# Shaping a minibinder against the protease Prp

The binder covers a mostly helical, largely nonpolar surface, fringed with polar and charged side chains, on the ribosomal processing cysteine protease Prp from Furfurilactobacillus. It is an 84-residue minibinder that lays its first two helices across this patch.

Target sequence: MIKVDISRNAKRQPVRFVMTGHAGAGDYGEDIVCAAASVLAITTVNALDEIAGVHPTISSDDDNGGFLEVVINDRNQAAETILATFILGMTQVAQKYTQFVTISDGHIN

Starting binder sequence: SEEAEAIEAFARILYDNLEEFLEEVEDEDDDDGFDFKILYEILDIEYNVFKEAKERLEGEGDLEDLDKLLDIIKKIMDKAKEKS

The predicted pose of the binder on its target:
Amino acid sequence: MIKVDISRNAKRQPVRFVMTGHAGAGDYGEDIVCAAASVLAITTVNALDEIAGVHPTISSDDDNGGFLEVVINDRNQAAETILATFILGMTQVAQKYTQFVTISDGHIN
Amino acid sequence: SEEAEAIEAFARILYDNLEEFLEEVEDEDDDDGFDFKILYEILDIEYNVFKEAKERLEGEGDLEDLDKLLDIIKKIMDKAKEKS
Repeated sequence: MIKVDISRNAKRQPVRFVMTGHAGAGDYGEDIVCAAASVLAITTVNALDEIAGVHPTISSDDDNGGFLEVVINDRNQAAETILATFILGMTQVAQKYTQFVTISDGHIN
Repeated sequence: SEEAEAIEAFARILYDNLEEFLEEVEDEDDDDGFDFKILYEILDIEYNVFKEAKERLEGEGDLEDLDKLLDIIKKIMDKAKEKS
């Protein structure tokens, strides 16, 4: 199961996201679904860094099903657009596939 | 606009990642159609997200990166349906 946790500030802007369970350990088809979710998350990280120029703080660990933490320390309109696109897509996937993906949005850090 | 530039840049990076992902999908010889069906449905959701973004941005210039992204998503969806 993939878990996505979104933290927002008082202006409801995303300041942090955590994704766990995206690195599969088996040979089952679950791994290809986890790989798809990882592509979206990694693309988001790359775009924040390379396009928006906000250089997020990234913590990752591939043990125990995978862990990715991304902290957004600076913001501009490009970063907000990139994050909104990621969150919208992941929210819609989680709403449809509650057994495979869960999302928690609105935590105050 | 800044929104159009950000979306085009995101699409360009995602296209490159999906191109590598397509090679993985093509190399999978998995008889479990369950996971390929879910892959198809996830990609369909993402396809519509970017298609709506393209429609919102119509008239803001050349959206070549979005067009390429929509094409690669569709290609991977077709492959996933083939394997399901």

All structures and outcomes here are computed predictions, and none has been checked by experiment. Each mutant is made from and compared with the incumbent, the best binder so far.

## Along the two binder helices

Q: Binder Ile13, in the first helix, rests against target Thr43, Asn46, Ala47 and Ile51, while binder Ile42, in the second, meets target Val33, Val93 and Tyr97. What do I13N and I42L do together?

A: The mutant scores below the starting design and cannot be placed reliably on the target. Putting a polar amide on a mostly nonpolar patch is a plausible cost, though leucine's different branching may also matter.

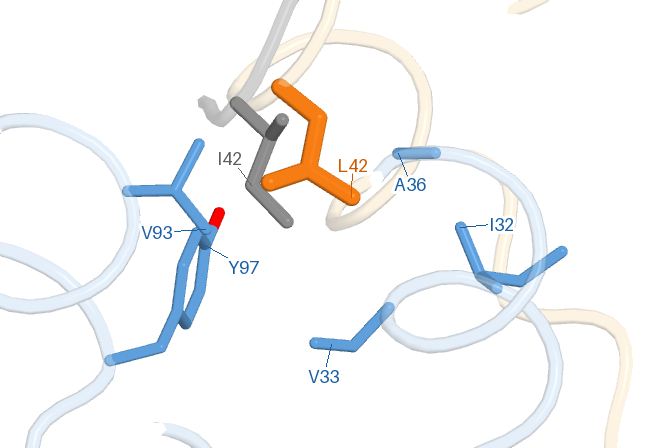
I42L near target Val33, Val93 and Tyr97, with the old side chain gray, the new one orange and target residues blue. These views use one predicted model apiece and draw its polar contacts as dashes; the description keeps to bonds found in a majority of the models.

Q: How does F21Y fare alongside I38V? Binder Phe21 covers target Ile32, Ala35, Ala36 and Val39, and binder Ile38 touches target Val33 and Phe100.

A: Predicted binding is reduced, and the modelled arrangement is uncertain. Tyrosine's hydroxyl may lack a partner among these nonpolar residues, or valine may be too short to replace isoleucine.

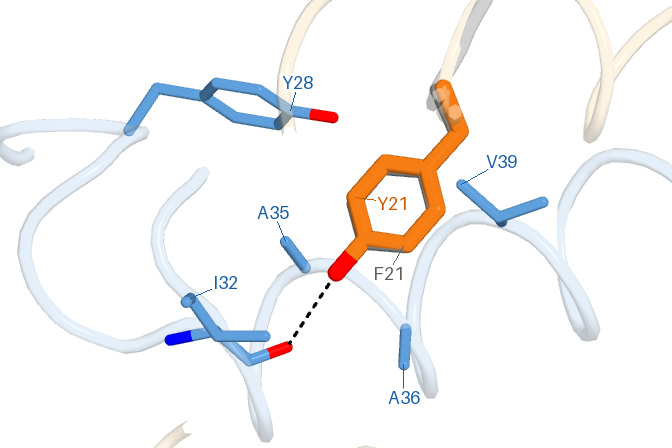
F21Y among target Tyr28, Ile32, Ala35, Ala36 and Val39.

Q: Early in the first helix, binder Glu2 grazes target Gln77 and binder Ala9 sits against target Ile51. What follows from E2D with A9L?

A: This pair underperforms in silico, leaving no dependable contacts to read. Leucine might crowd target Ile51 where a methyl group fits, but the shorter acid could contribute too.

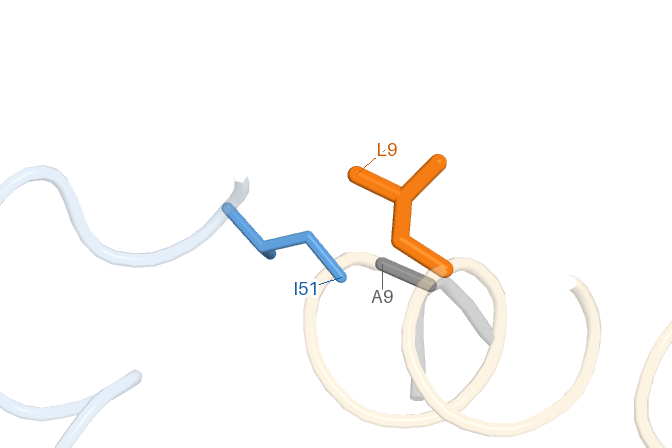
A9L beside target Ile51.

Q: What happens with I7L and L14I, where binder Ile7 touches target Thr81 and binder Leu14 touches target Leu40 and Thr43?

A: The mutant is predicted to bind more weakly, with no settled position on the target. Both swaps preserve size and nonpolar character, which suggests that branching matters at one or both sites.

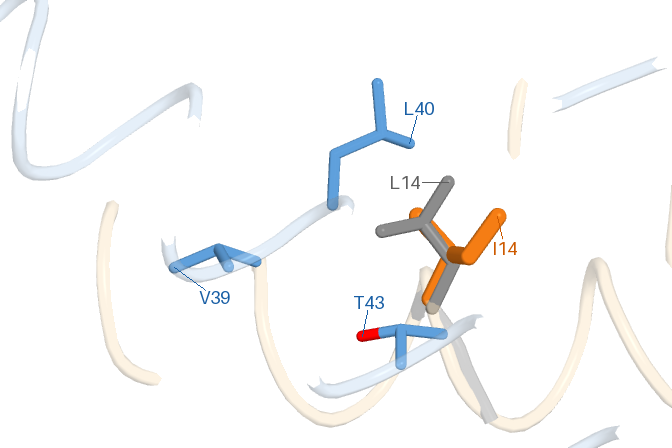
L14I beside target Val39, Leu40 and Thr43.

Q: What does I13A do alone, trimming the binder side chain that spans target Thr43, Asn46, Ala47 and Ile51?

A: It is predicted to diminish binding. No trustworthy complex emerges, but a lone methyl group probably leaves much of this stretch of target helix uncovered.

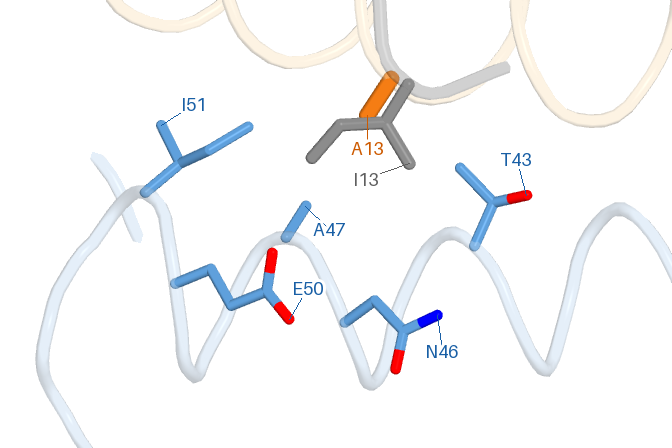
I13A facing target Thr43, Asn46, Ala47, Glu50 and Ile51.

Q: E2I replaces the binder glutamate that brushes target Gln77, and F21L replaces the ring over target Ile32, Ala35, Ala36 and Val39. How does the combination compare?

A: It scores below the incumbent, and its placement is unclear. Losing the broad aromatic face may be responsible, although this pair cannot separate that from the change at position 2.

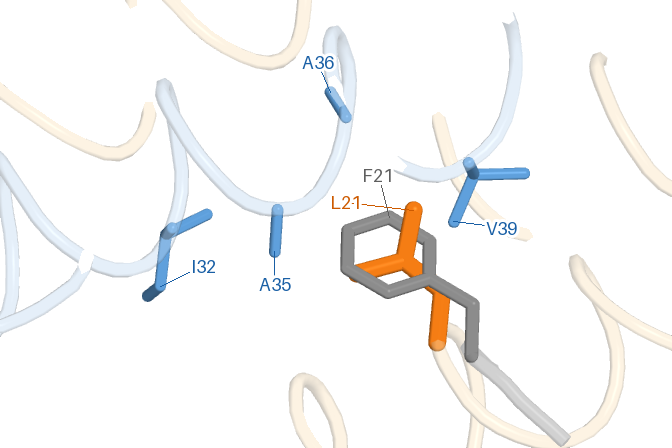
F21L against target Ile32, Ala35, Ala36 and Val39.

Q: Binder Phe50, in the second helix, leans on target Thr85. What is the effect of F50L?

A: Predicted binding is reduced. Without a reliable complex the reason is tentative: leucine is nonpolar too, but may lack the ring's reach toward the threonine.

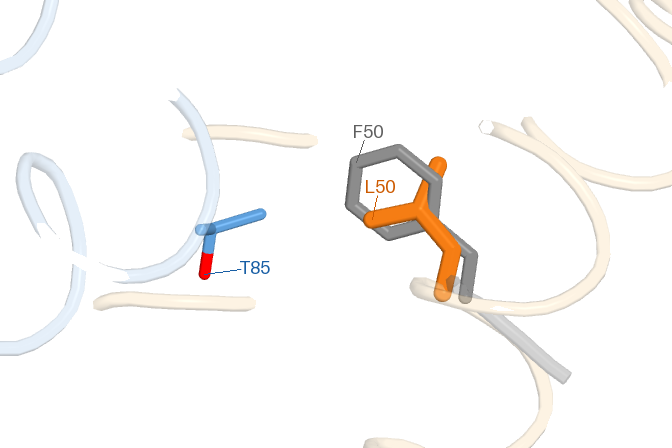
F50L next to target Thr85.

Q: What about L39D with I42Q, given that binder Leu39 contacts target Ile32 and binder Ile42 contacts target Val33, Val93 and Tyr97?

A: The mutant underperforms in silico and finds no convincing fit. A carboxylate and an amide are both costly to withdraw from water, and this greasy region probably offers little compensation.

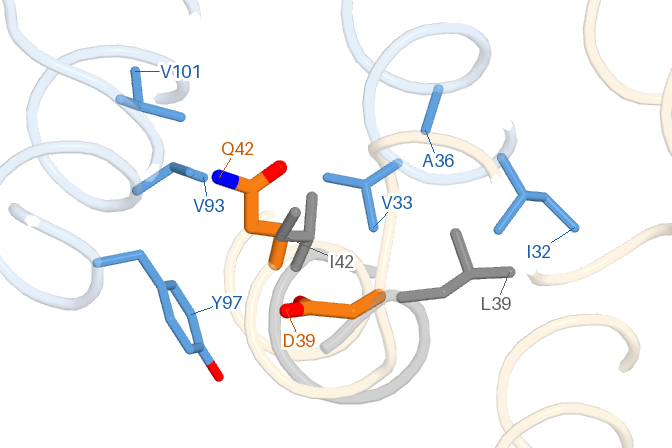
L39D and I42Q, laid onto the earlier design's pose, near target Ile32, Val33, Ala36, Val93 and Tyr97.

Q: How does F21L behave by itself, at the binder position covering target Ile32, Ala35, Ala36 and Val39?

A: It is predicted to bind more weakly, so the starting design remains the incumbent. The new contacts are uncertain. Small target alanines plausibly form a shallow floor that a flat ring covers better than leucine does.

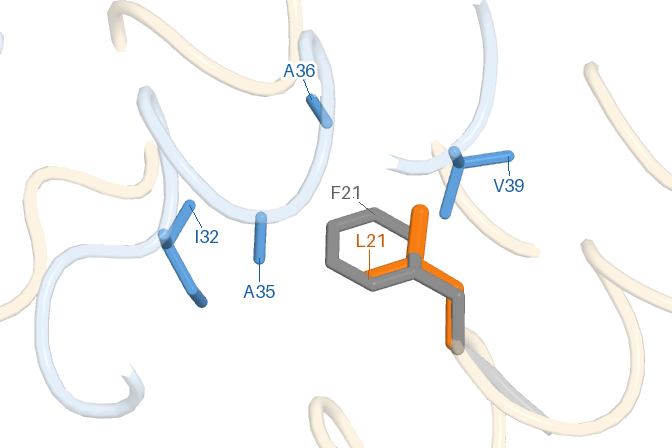
F21L with target Ile32, Ala35, Ala36 and Val39 around it.

## Around target Ile51

Q: Binder Glu2 only skims target Gln77, and binder Ala6 lies against target Ala78 and Thr81. What comes of E2M with A6V?

A: The mutant scores above the incumbent, and both mutations are carried forward. Binder Met2 settles against target Gln77, while binder Val6 keeps alanine's partners and adds target Ile51 and Ile82. Nearby, binder Ile13 trades target Asn46 for Glu50, and binder Phe10 loses target Thr44. The added nonpolar bulk seems to fill spare room, though neither mutation can be credited alone.

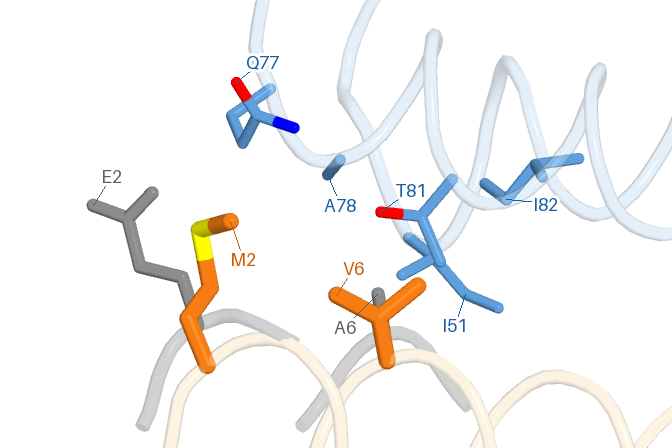
A6V and E2M with target Ile51, Gln77, Ala78, Thr81 and Ile82.

Q: Binder Ile13 now meets target Thr43, Ala47, Glu50 and Ile51, while Asp29, in a binder loop, has no lasting partner. What do I13V and D29K do?

A: Predicted binding is reduced, and the mutant is set aside. Binder Val13 retains only target Thr43, and Lys29 forms no stable contact. Binder Phe34 also shifts from target Phe100 to Asp31 and Ile32. Lost coverage at position 13 is the likely cost, consistent with the asparagine and alanine mutants.

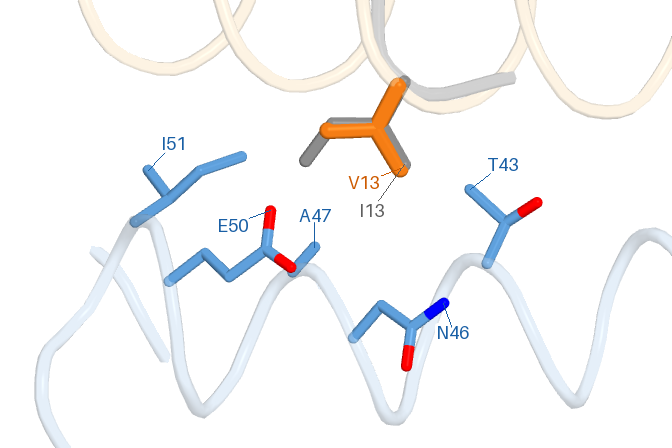
I13V opposite target Thr43, Asn46, Ala47, Glu50 and Ile51.

## The binder's loop and second helix

Q: What if D29K, at that unengaged loop position, is paired with D35T? Binder Asp35 touches target Gly29 and Glu30 and hydrogen-bonds to the latter's backbone.

A: This mutant outperforms the incumbent in silico, and both mutations stay. Binder Lys29 still has no steady partner, and Thr35 only brushes target Ile32 and Val33, but binder Asp31 gains a hydrogen bond to the backbone of target Ile32. Shedding negative charge may help the loop settle near acidic target Glu30 and Asp31. Each mutation's share is unresolved.

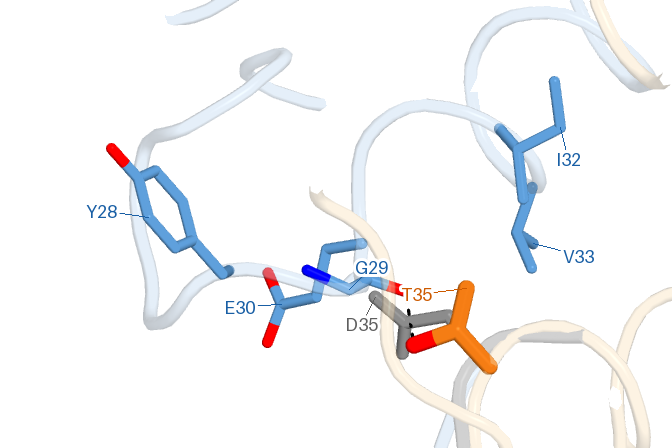
D35T near target Tyr28, Gly29, Glu30, Ile32 and Val33.

Q: Binder Ile45 lies against target Gln92, Val93, Lys96 and Tyr97. How does I45V fare?

A: Predicted binding is greatly improved, making this the new incumbent. Binder Val45 keeps target Gln92, Val93 and Tyr97 but no longer reaches Lys96. The contacts alone do not explain so large a gain. Perhaps the smaller side chain lets the second helix seat more comfortably.

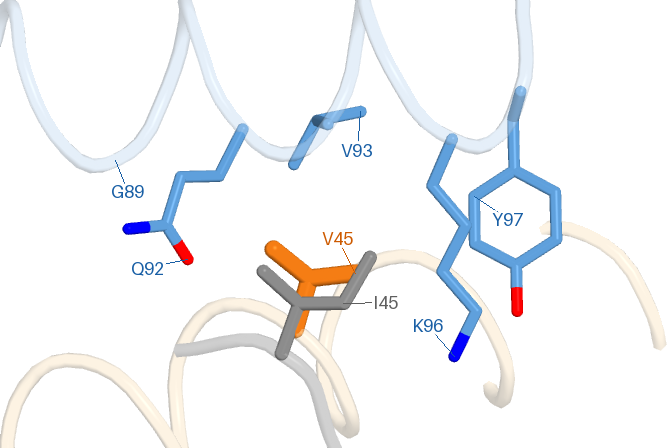
I45V beside target Gly89, Gln92, Val93, Lys96 and Tyr97.

## Around target Ile32 and Val33

Q: What does I38N do where binder Ile38 bridges target Val33 and Phe100?

A: The mutant scores far below the incumbent. Binder Asn38 holds target Phe100 but loses Val33. Binder Leu14 and Glu46 also lose target Leu40, and binder Phe36 loses target Ile32. New contacts, including a backbone hydrogen bond between binder Glu41 and target Tyr97, do not compensate. An amide is probably a poor match for this nonpolar site.

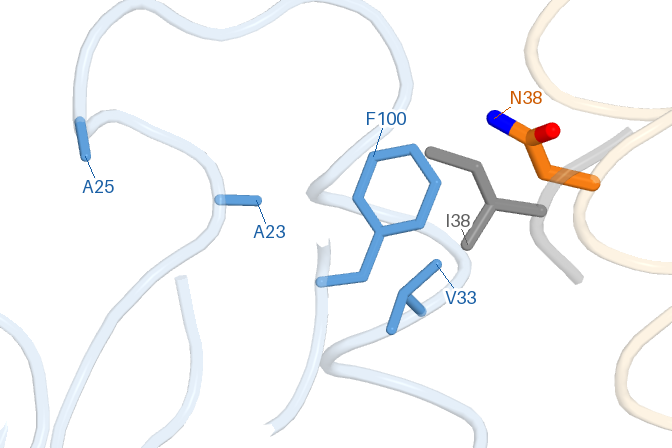
I38N among target Ala23, Ala25, Val33 and Phe100.

Q: Binder Glu20 has no regular target partner, whereas binder Ile38 meets target Val33 and Phe100. What results from E20I together with I38N?

A: The pair is predicted to bind much more weakly. Binder Ile20 stays unengaged, Asn38 again misses target Val33, and binder Phe36 again loses target Ile32. Since I38N alone causes a large drop, it is the likely cause here.

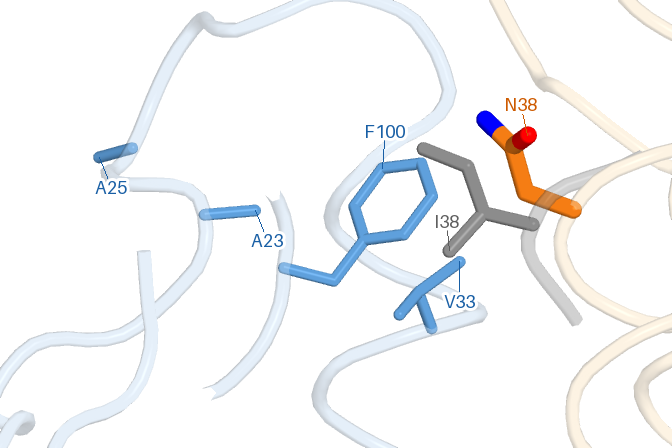
I38N, from the double mutant, near target Ala23, Ala25, Val33 and Phe100.

Q: Binder Leu39 presses on target Ile32. What is the effect of L39A?

A: It is predicted to diminish binding sharply. Binder Ala39 gives up target Ile32 and merely grazes Ala36, and binder Ile13 loses a contact with target Asn46. Binder Thr35 gains target Ile32 and Val33, and binder Asp32 reaches target Tyr28, but these apparently cannot replace leucine's nonpolar bulk, which the earlier L39D also removes.

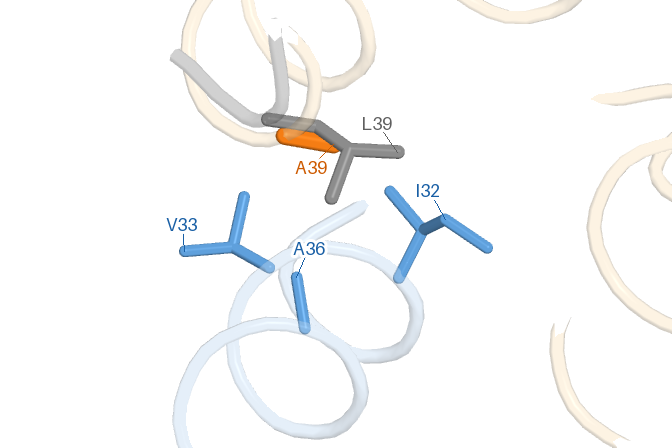
L39A next to target Ile32, Val33 and Ala36.

Q: Binder Glu24, in the first helix, lightly touches target Ile32 and Ala35. How does E24M compare?

A: It underperforms the incumbent by a wide margin in silico. Binder Met24 makes fuller contact with both residues, and binder Thr35 gains target Ile32, so the contacts do not account for the loss. Glutamate may simply suit this rim position better, perhaps through its charge or its favorable exposure to water.

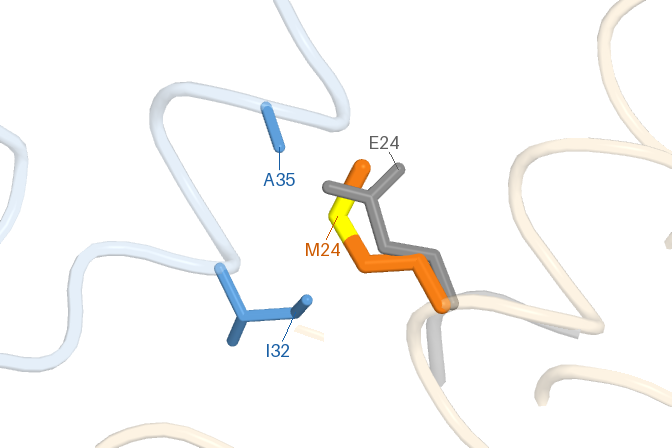
E24M beside target Ile32 and Ala35.

## The whole interface

The best design is the I45V mutant, which also carries E2M, A6V, D29K and D35T. It is predicted to bind far more tightly than the starting design, and its interface is modelled with confidence.

Final binder sequence: SMEAEVIEAFARILYDNLEEFLEEVEDEKDDDGFTFKILYEILDVEYNVFKEAKERLEGEGDLEDLDKLLDIIKKIMDKAKEKS

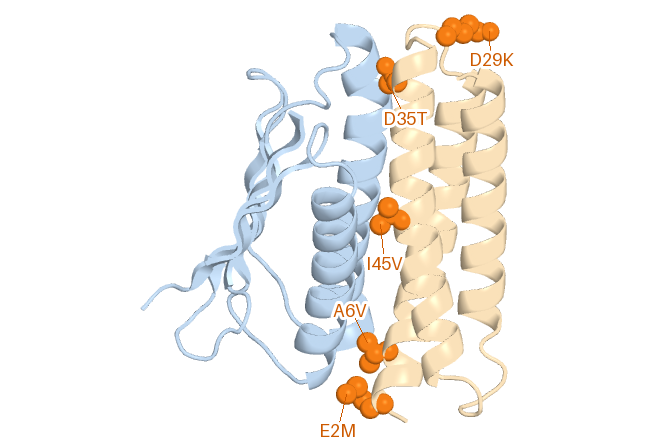
The final complex, with the target pale blue, the binder pale orange and the side chains that differ from the start as orange spheres.

On the binder's first helix, the predictions favor closely fitted nonpolar side chains: isoleucine at 13 to span target Thr43 to Ile51, and phenylalanine at 21 over target Ala35 and Ala36. Binder Met2 and Val6 are favored as a pair. Binder Ile7, Ala9 and Leu14 are worth retaining, though they are varied only in double mutants. Binder Phe10 adds broad packing and Asn17 hydrogen-bonds to target Thr43, but neither is tested.

On the second helix, they favor isoleucine at 38 and leucine at 39 to cover target Val33, Phe100 and Ile32, the compact valine at 45, and phenylalanine at 50. Evidence from double mutants also supports isoleucine at 42, and threonine at 35 together with lysine at loop position 29.

The changes to avoid, by these predictions, are polar side chains in the nonpolar core, smaller ones at binder positions 13, 21, 39 and 50, and methionine in place of binder Glu24. Size is best judged site by site, since more contact does not always bring tighter predicted binding.